The target is the molybdopterin synthase sulfur carrier subunit from Alphaproteobacteria, or possibly one domain of it: MTNVGHNSGDAAASQRHVVTVSLPTALVRLFPGSPNQVQIEARDVAEVVDGLEERWPGMRDRLTDSRPSIRKHLNIFVGADKAQLDTPVSAGTKVTILTAMSGG

The starting binder is a nanobody (VHH), numbered sequentially along its chain: QVQLVEYGGGSVQAGGYLRLSCVASGSTEIPDVFGWYRQAPGKERELVASIDSDGSAFYADSVKGRFTISRDNAKNTVYLQMNSLKPEDTAVYYCAALISWESGPLYWGQGTQVTVSS

The two are predicted to dock like this:
């Protein structure tokens, strides 16, 4: 949608969407009280990570490095597509966080 | 089976220091993650610090700048250096280890008491 014009100040106009985030079992074990699935309001994967961190402090550090980027032992998917932190999310989309395959 | 034993708890006055250690035995693998957790009476267990196998560390905001987590993979041991201790740091401290991100369970120690008096 092009209602944001040519002004950089409109970046925050994007609507957040409620997405279901699936967490890997190892992450759930490291953060007592966290569930295997959780609903987060977000515009992109970075905001999904921010939402997880707000609820369970330390999750951002386990999911991303200081560059920032998604840690190499993890993959994050938006629907069927492998994602990066700036990958947008849309309503009804499942965000899946998985451990990477050991073949790497 | 993996067993974790914590050492180094005790009583100190505010402003003091302690160094906790936790030895993991019964594993042929170094853990992917070590963590230190704490639980004060009537409160939920909270993550204090964690460290992965390549040395990347996380610290809870309440301990940043005062506590340092480190690990010695040759000894299968994790440490928590606790400086500038405050009465609110009083808790039972638990070591935990995740052997493998892919499928390993999280193992827990029995805990060691840390008491900081004013």
């Amino acid at each position: 949608m092009t209602n944001v014009g040519h002004n950089s100040g409109d970046a925050a106009a994007s609507q957040r969407h409620v997405v279901t985030v699936s967490l890997p079992t190892a992450l759930v074990r490291l953060f007592p009280g966290s569930p295997n699935q959780v609903q987060i309001e977000a515009r992109d994967v970075a905001e999904v990570v921010d939402g997880l961190e707000e609820r369970w402090p330390g999750m951002r550090d386990r999911l991303t490095d200081s560059r920032p980027s998604i840690r190499k032992h993890l993959n994050i998917f938006v629907g069927a597509d492998k994602a990066q932190l700036d990958t947008p999310v849309s309503a009804g989309t499942k965000v899946t966080i998985l451990t990477a395959m050991s073949g790497g | 089976q993996v067993q974790l034993v914590e050492y180094g708890g005790g009583s100190v006055q505010a402003g003091g220091y302690l160094r906790l250690s936790c030895v993991a035995s019964g594993s042929t693998e170094i853990p992917d993650v070590f963590g230190w957790y704490r639980q004060a009476p009537g409160k939920e267990r909270e993550l204090v610090a964690s460290i992965d196998s390549d040395g990347s560390a996380f610290y809870a905001d309440s301990v940043k700048g005062r506590f340092t987590i480190s690990r010695d993979n040759a000894k299968n041991t994790v440490y928590l250096q606790m400086n500038s201790l405050k009465p609110e740091d009083t808790a039972v401290y638990y070591c935990a280890a995740l052997i493998s991100w892919e499928s390993g369970p999280l193992y827990w120690g029995q805990g060691t008491q840390v008491t900081v008096s004013s």

The site centers on a helical stretch of the target bearing Ala26, Arg29 and Leu30, followed by Phe31 and Pro32 in a loop. The binder covers this largely nonpolar patch with Val33 of CDR1, framework residues Tyr37 and Leu47, and Leu98, Trp101 and Leu106 of CDR3. Its CDR2 faces a more charged surface that includes the target's Asp61, Arg62 and Arg71. Nothing here has been assayed: the structures and the effects on binding are all computed predictions.

Each round mutates the working design, initially the starting nanobody, and is compared with it. In the first, Asp52Asn + Ser56Thr makes for a far worse predicted binder. In CDR2, Asp52 forms salt bridges with the target's Arg62 and Arg71, while Ser56 hydrogen-bonds to Arg71 and, through its backbone, to Arg62. The variant has no reliable bound structure. Asparagine keeps aspartate's shape without its charge, a likely cost here, though the added methyl of threonine could contribute.

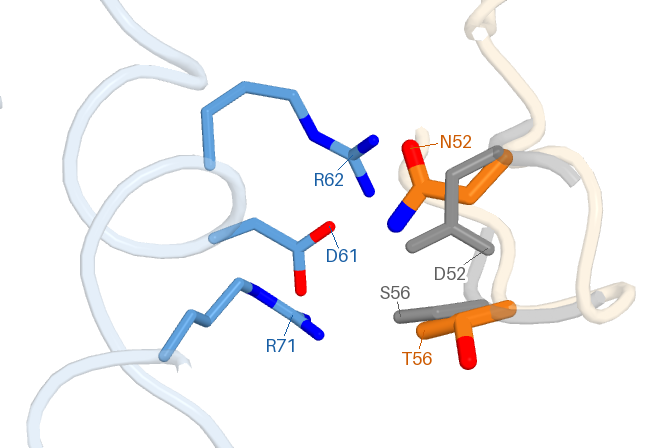
Asp52Asn + Ser56Thr laid onto the working design's pose near target Asp61, Arg62 and Arg71, with old side chains gray, new ones orange and target residues blue. Throughout, dashed lines are the polar contacts of just the one model drawn; the discussion ignores those that don't recur across predictions.

Ala57Tyr + Trp101Asn, when placed in the working design, is predicted to be highly unfavorable to binding. The binder's Ala57 only grazes the target's Asp61 and Arg62, whereas Trp101 lies against Ala26, Leu30, His73 and Thr99. The variant cannot be placed with confidence. A small amide is probably a poor substitute for that broad indole, but the bulk added at 57 may also matter.

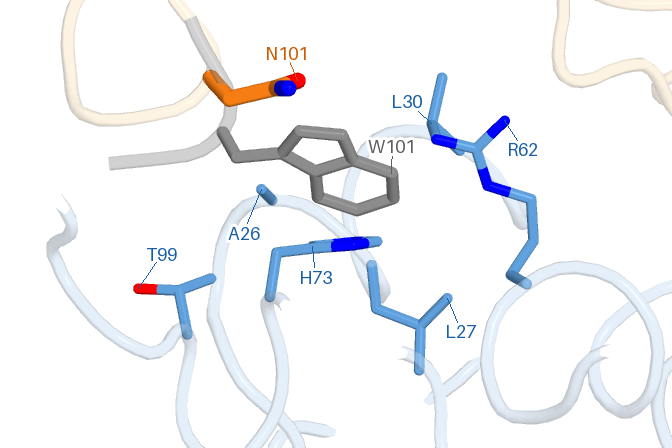
Trp101Asn with target Ala26, Leu27, Leu30, Arg62, His73 and Thr99.

The takeaway for Ala57Tyr + Phe58Tyr is that predicted binding deteriorates sharply. Phe58 in CDR2 rests on the target's Pro57, Gly58 and Asp61, and no dependable pose remains after the change. Its new hydroxyl may be hard to accommodate. Ala57Tyr is common to this round and the previous one, which makes it a suspect too, although it is never tested alone.

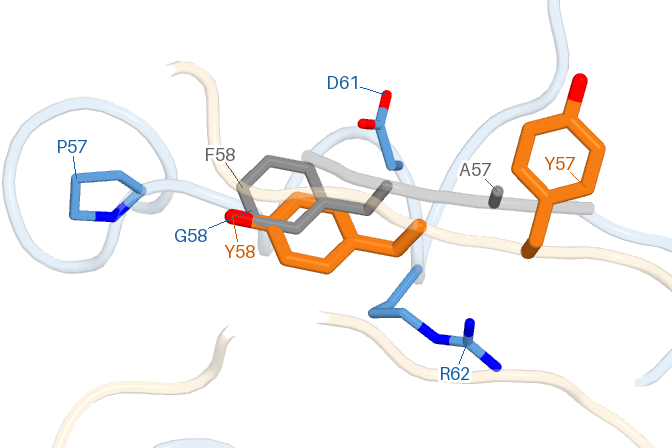
Ala57Tyr + Phe58Tyr with target Pro57, Gly58, Asp61 and Arg62.

The modelled interface after Ser56Gly + Leu106His is much less stable, and the binder's position becomes uncertain. Glycine removes the hydroxyl that serine offers to the target's Arg71, and may loosen CDR2. Histidine puts a polar ring where the binder's Leu106 meets the target's Arg29 and Leu30. Either could account for the loss.

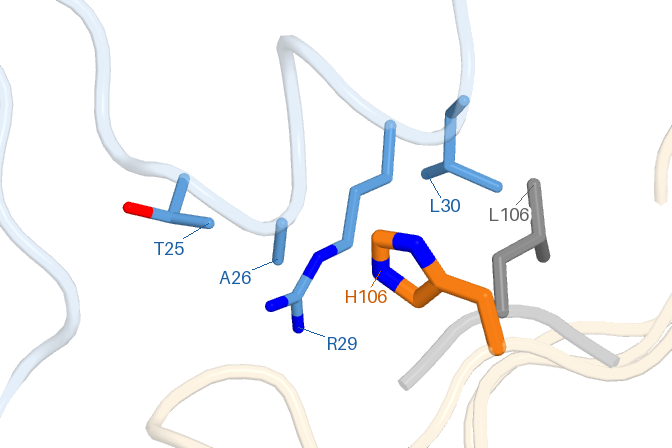
Ser56Gly + Leu106His laid onto the working design's pose, showing position 106 near target Thr25, Ala26, Arg29 and Leu30.

Against the target, Ile51Trp + Asp52Tyr is expected to make a far worse binder, and it yields no convincing complex. The binder's Ile51 has only marginal contact with the target's Arg62, so a tryptophan there might do its harm by disturbing CDR2 itself. Tyrosine at 52, meanwhile, cannot form aspartate's salt bridges with Arg62 and Arg71.

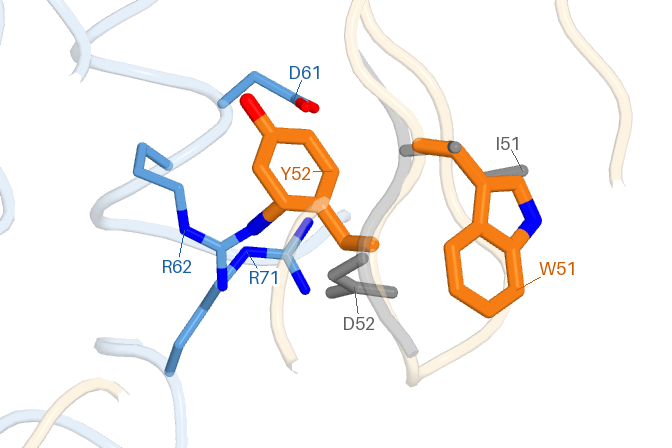
Ile51Trp + Asp52Tyr with target Asp61, Arg62 and Arg71.

It seems from the prediction that Asp52Trp is very unfavorable to binding. The charge pairing with the target's Arg62 and Arg71 goes, and no trustworthy pose takes its place. Aromatic rings can stack against arginine, but that evidently does not compensate here. This round shows that changing position 52 alone is enough to undo the modelled interface.

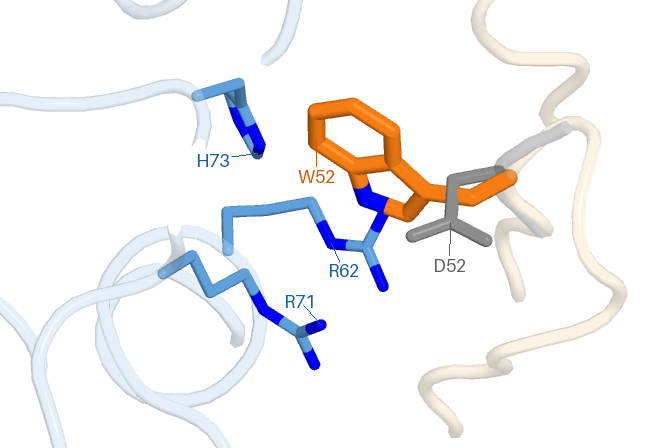
Asp52Trp laid onto the working design's pose near target Arg62, Arg71 and His73.

For Asp52Glu, predicted binding deteriorates severely. Glutamate retains the charge that pairs with the target's Arg62 and Arg71, yet the variant has no settled pose. Its extra methylene probably puts the carboxylate in the wrong place. Taken together, the variants at 52 suggest that both charge and short reach matter.

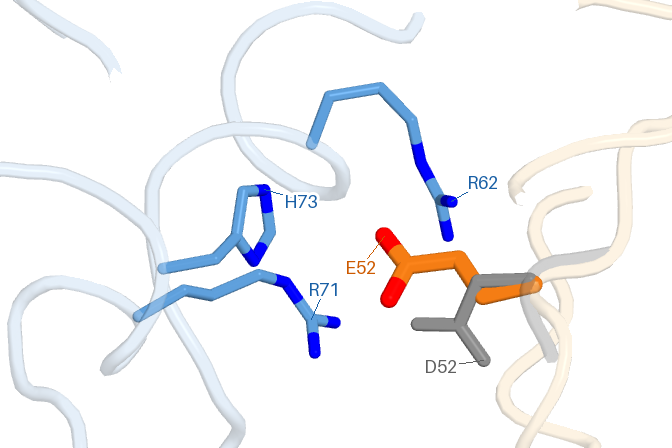
Asp52Glu laid onto the working design's pose near target Arg62, Arg71 and His73.

After Leu106Ile, the computed interface is far less stable. Leucine's packing against the target's Arg29 and Leu30 gives way to an uncertain placement of the whole binder. Isoleucine has the same size and similar hydrophobicity but branches closer to the backbone, so this CDR3 position appears sensitive to shape.

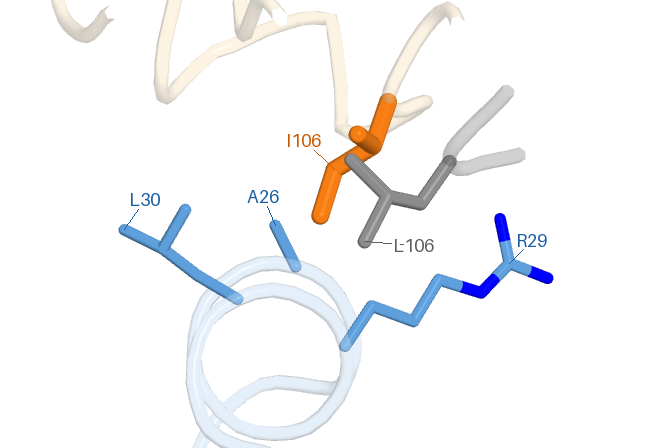
Leu106Ile with target Ala26, Arg29 and Leu30.

Val33Gln makes for a much worse binder in the prediction. Val33 in CDR1 sits against the target's Leu30, and with glutamine no reliable complex emerges. A longer, polar side chain probably fits poorly against a leucine, which offers its amide no hydrogen-bonding partner.

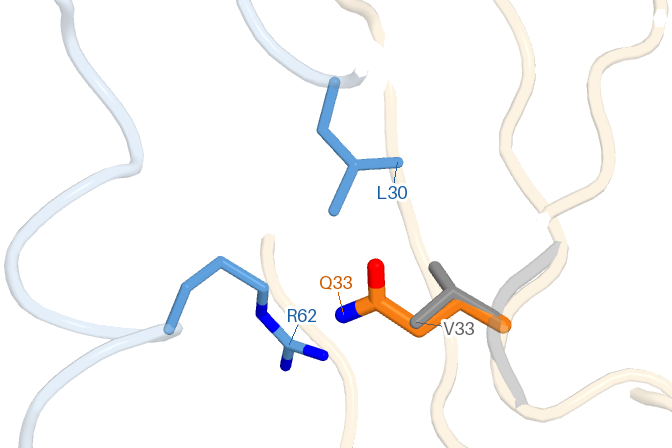
Val33Gln laid onto the working design's pose near target Leu30 and Arg62.

Placed in the working design, Gly104Ala is predicted to favor binding. Gly104 in CDR3 holds the target's Arg29 through a backbone hydrogen bond. Alanine keeps that bond and adds packing against Thr25 and Ala26. Its methyl probably fills a small space beside the helix and may also restrain the loop. Ala104 joins the working design.

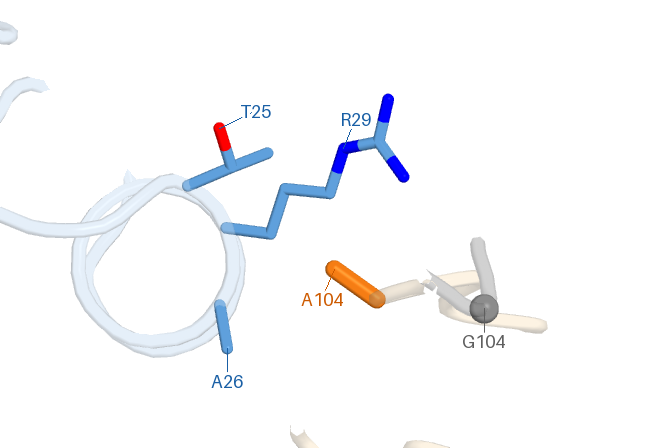
Gly104Ala with target Thr25, Ala26 and Arg29.

The takeaway for Ser56Asp + Glu102Arg is that predicted binding improves. The binder's Asp56 retains the backbone hydrogen bond to the target's Arg62 and turns serine's hydrogen bond with Arg71 into a salt bridge. In CDR3, Glu102, initially bonded to the backbone of the target's Ser102, by now lies against Met101, and arginine does the same. The new charge pair is the more visible explanation, but neither mutation is isolated. Both are carried forward.

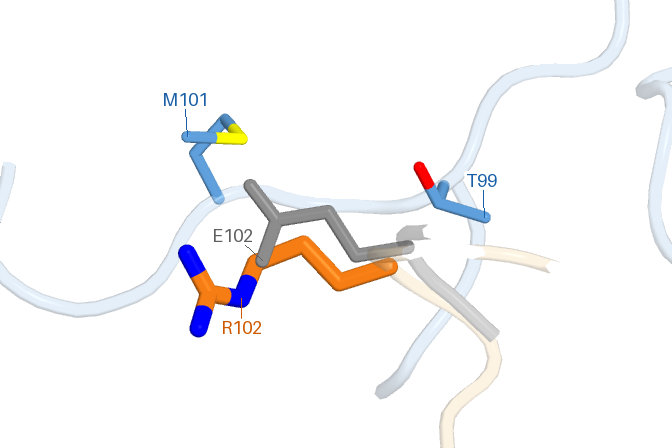
Glu102Arg with target Thr99 and Met101.

The modelled interface after Leu98Val is much less stable. Leu98 in CDR3 reaches the target's Ala26 and Leu30, while the valine variant finds no secure position. Valine is still nonpolar, but it is shorter and branches earlier, so it probably cannot fill the same space against the helix.

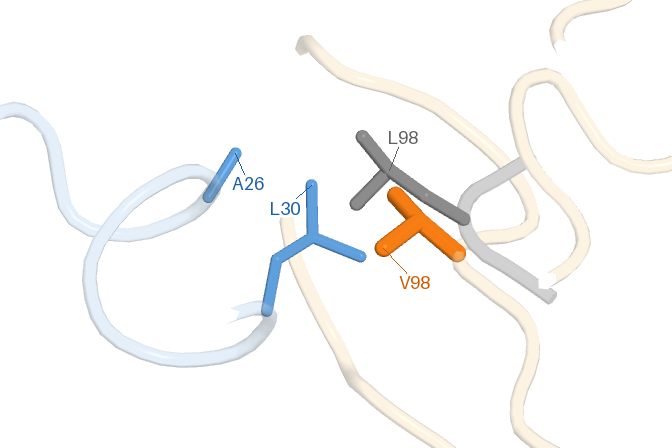
Leu98Val with target Ala26 and Leu30.

Against the target, Arg102Tyr makes for a better predicted binder. Where arginine meets only the target's Met101, tyrosine spreads over Thr99, Ala100 and Met101. A neutral side chain may suit this uncharged stretch, and it removes a positive charge from a binder facing several arginines. The wider contact therefore need not be the cause. Tyr102 is carried forward.

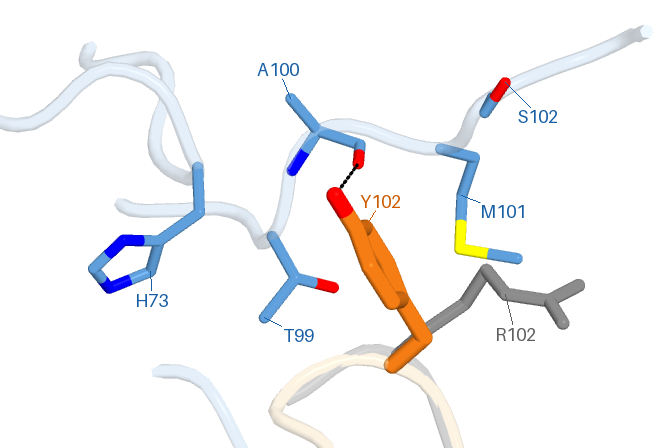
Arg102Tyr with target His73, Thr99, Ala100, Met101 and Ser102.

Phe58Trp + Pro105Glu appears, as modelled, to be favorable to binding. The binder's Phe58 at this stage covers the target's Pro57 and Gly58, and the larger indole also reaches Asp61. Glu105 in CDR3, like the proline before it, merely brushes the target's Arg29.

Contacts shift elsewhere too. The binder's Trp108 gains the target's Pro32, and Ala104 regains packing on Thr25 and Ala26 that had lapsed. Asp52 loses its packing against Arg62, Asp56 its backbone bond to Arg62, and Leu106 its contact with Leu30. The gain may reflect the broader ring, a slight reseating of the binder, or both. Both mutations enter the working design.

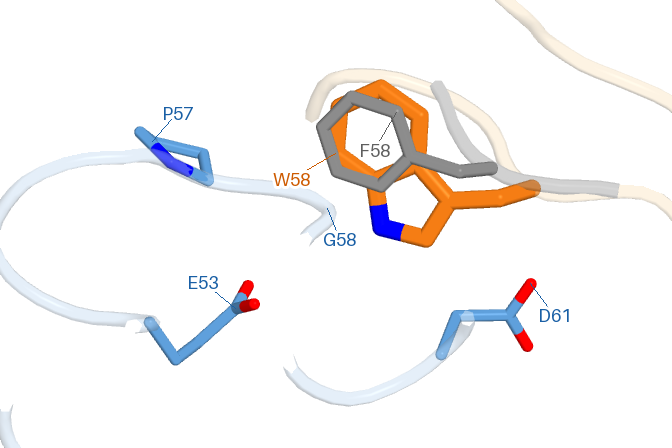
Phe58Trp with target Glu53, Pro57, Gly58 and Asp61.

With Val33Glu + Leu98Ile, predicted binding deteriorates steeply, leaving no credible pose. Both original side chains touch the target's Leu30, and Leu98 also meets Ala26. Glutamate brings a charge to this nonpolar surface, while isoleucine moves the branch point at 98. Each echoes an earlier loss at the same position, but their shares cannot be separated.

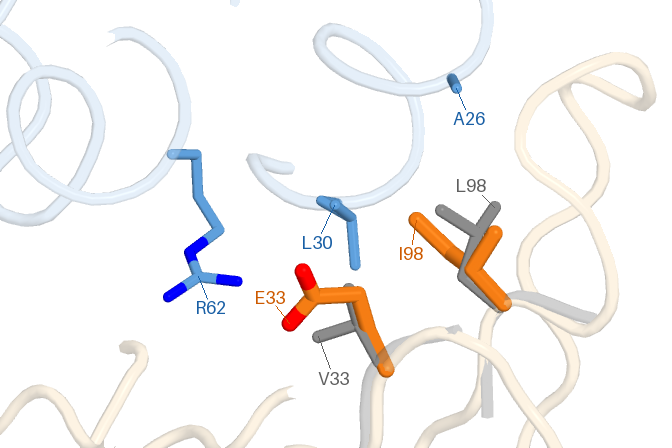
Val33Glu + Leu98Ile laid onto the working design's pose near target Ala26, Leu30 and Arg62.

The interface after Tyr102Val is predicted to be about as stable as before. Tyrosine's contact has by now narrowed to the target's Met101, and valine makes no persistent contact at all. The ring's packing thus seems dispensable, and the earlier gain may owe more to removing arginine. The working design keeps Tyr102.

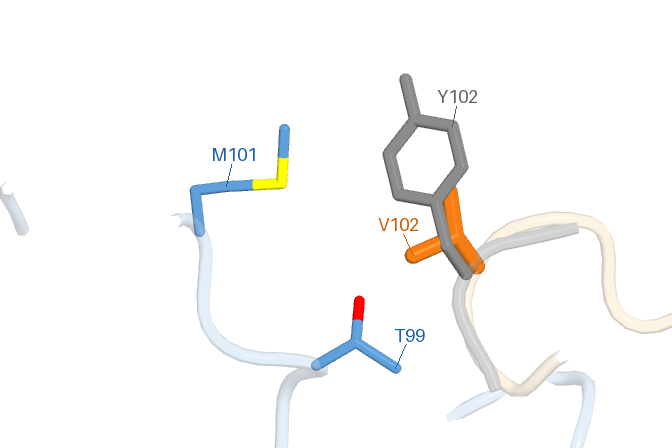
Tyr102Val with target Thr99 and Met101.

Asp56His makes for an essentially unchanged binder in the prediction. Aspartate's salt bridge with the target's Arg71 disappears, and histidine instead packs against Asp61 and hydrogen-bonds to it. One interaction seems to offset the other, suggesting that position 56, unlike 52, can use either basic or acidic neighbors on the target. Asp56 stays.

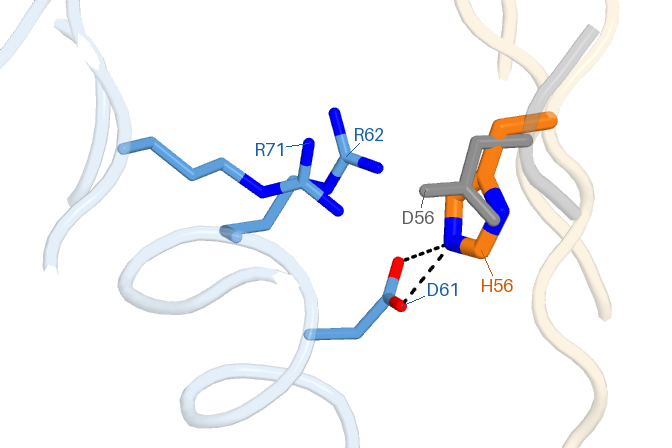
Asp56His with target Asp61, Arg62 and Arg71.

In the working design, Ser50Arg + Leu106Arg is computed to be strongly unfavorable to binding. The binder's Ser50 lies just within reach of the target's Arg62, and Leu106 rests on Arg29. The variant has no well-defined pose. Each mutation puts a long, positive side chain beside a target arginine, so repulsion and crowding are plausible at either position.

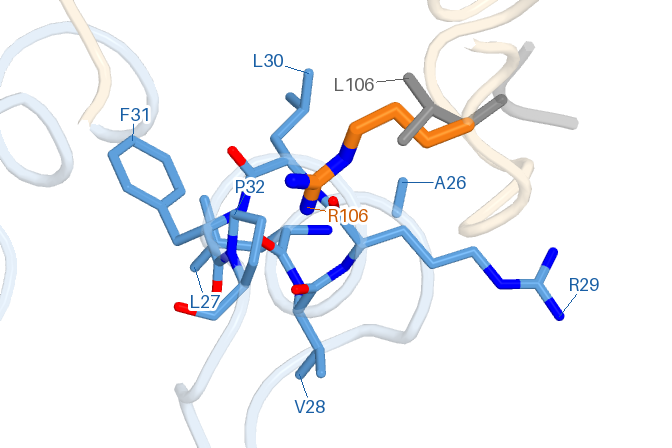
Ser50Arg + Leu106Arg laid onto the working design's pose, showing position 106 near target Ala26, Leu27, Val28, Arg29, Leu30, Phe31 and Pro32.

The takeaway for Ser50Tyr + Trp101His is that predicted binding deteriorates greatly. Tyr50 goes beyond serine's slight contact, packing on the target's Gly58 and Arg62 and hydrogen-bonding to the Gly58 backbone. The binder's Trp101, however, has come to span Ala26, Leu27, Leu30, Arg62, His73 and Thr99, with a hydrogen bond to His73. Histidine keeps only packing on His73 and forms a hydrogen bond to Arg62, and the binder's Trp108 also leaves Pro32. The lost nonpolar coverage is the likelier cause, though Tyr50 may contribute. Neither mutation is kept.

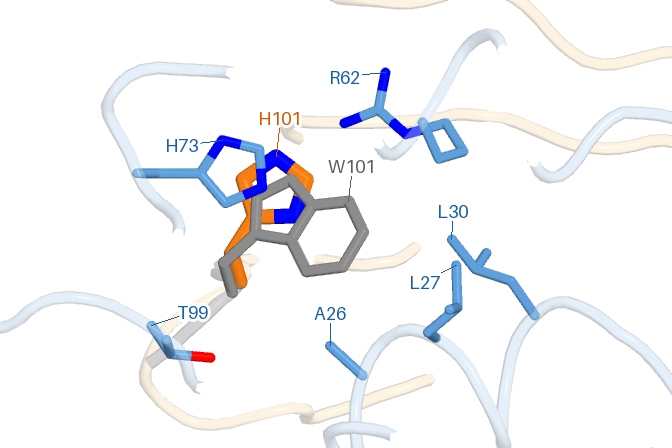
Trp101His with target Ala26, Leu27, Leu30, Arg62, His73 and Thr99.

The best design overall carries Ser56Asp + Phe58Trp + Glu102Tyr + Gly104Ala + Pro105Glu. It is predicted to bind far better than the starting nanobody, with a confidently modelled interface: QVQLVEYGGGSVQAGGYLRLSCVASGSTEIPDVFGWYRQAPGKERELVASIDSDGDAWYADSVKGRFTISRDNAKNTVYLQMNSLKPEDTAVYYCAALISWYSAELYWGQGTQVTVSS

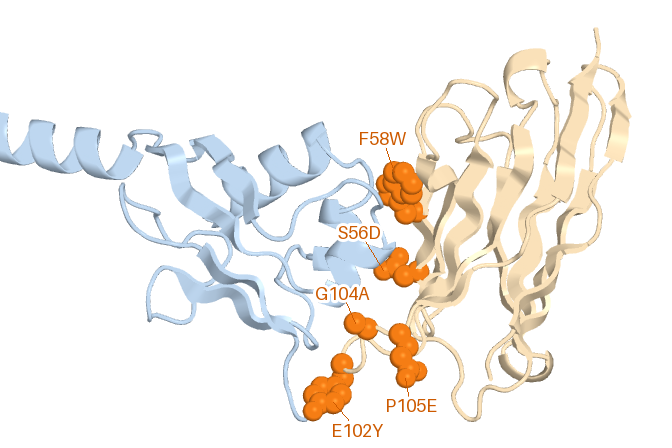
The whole final complex, with the target pale blue, the binder pale orange and side chains that differ from the start as orange spheres.

The predictions favor a binder that closely covers the target's Ala26 and Leu30 with nonpolar side chains. That means valine at 33, leucine at 98 and probably the large indole at 101, with leucine at 106 against the target's Arg29. Ala104 adds a small contact along the same helix while preserving the backbone hydrogen bond. Framework residues Tyr37, Leu47 and Trp108 extend the coverage over the target's Phe31 and Pro32, with Tyr37 also bonded to the Leu30 backbone, though no round tests them.

On the charged side, the predictions call specifically for aspartate at 52, paired with the target's Arg62 and Arg71. Position 56 accepts aspartate or histidine, and 102 does as well with valine as with tyrosine, which outperforms arginine. Tryptophan at 58 lies over the target's Pro57, Gly58 and Asp61, although its benefit is seen only together with Glu105.

The changes to avoid are any that alter the charge or length of Asp52, polar side chains at 33, and even conservative swaps such as valine at 98 or isoleucine at 106. Smaller polar residues at 101 and bulky ones at 50, 51 or 57 also look risky, but that evidence comes only from paired mutations.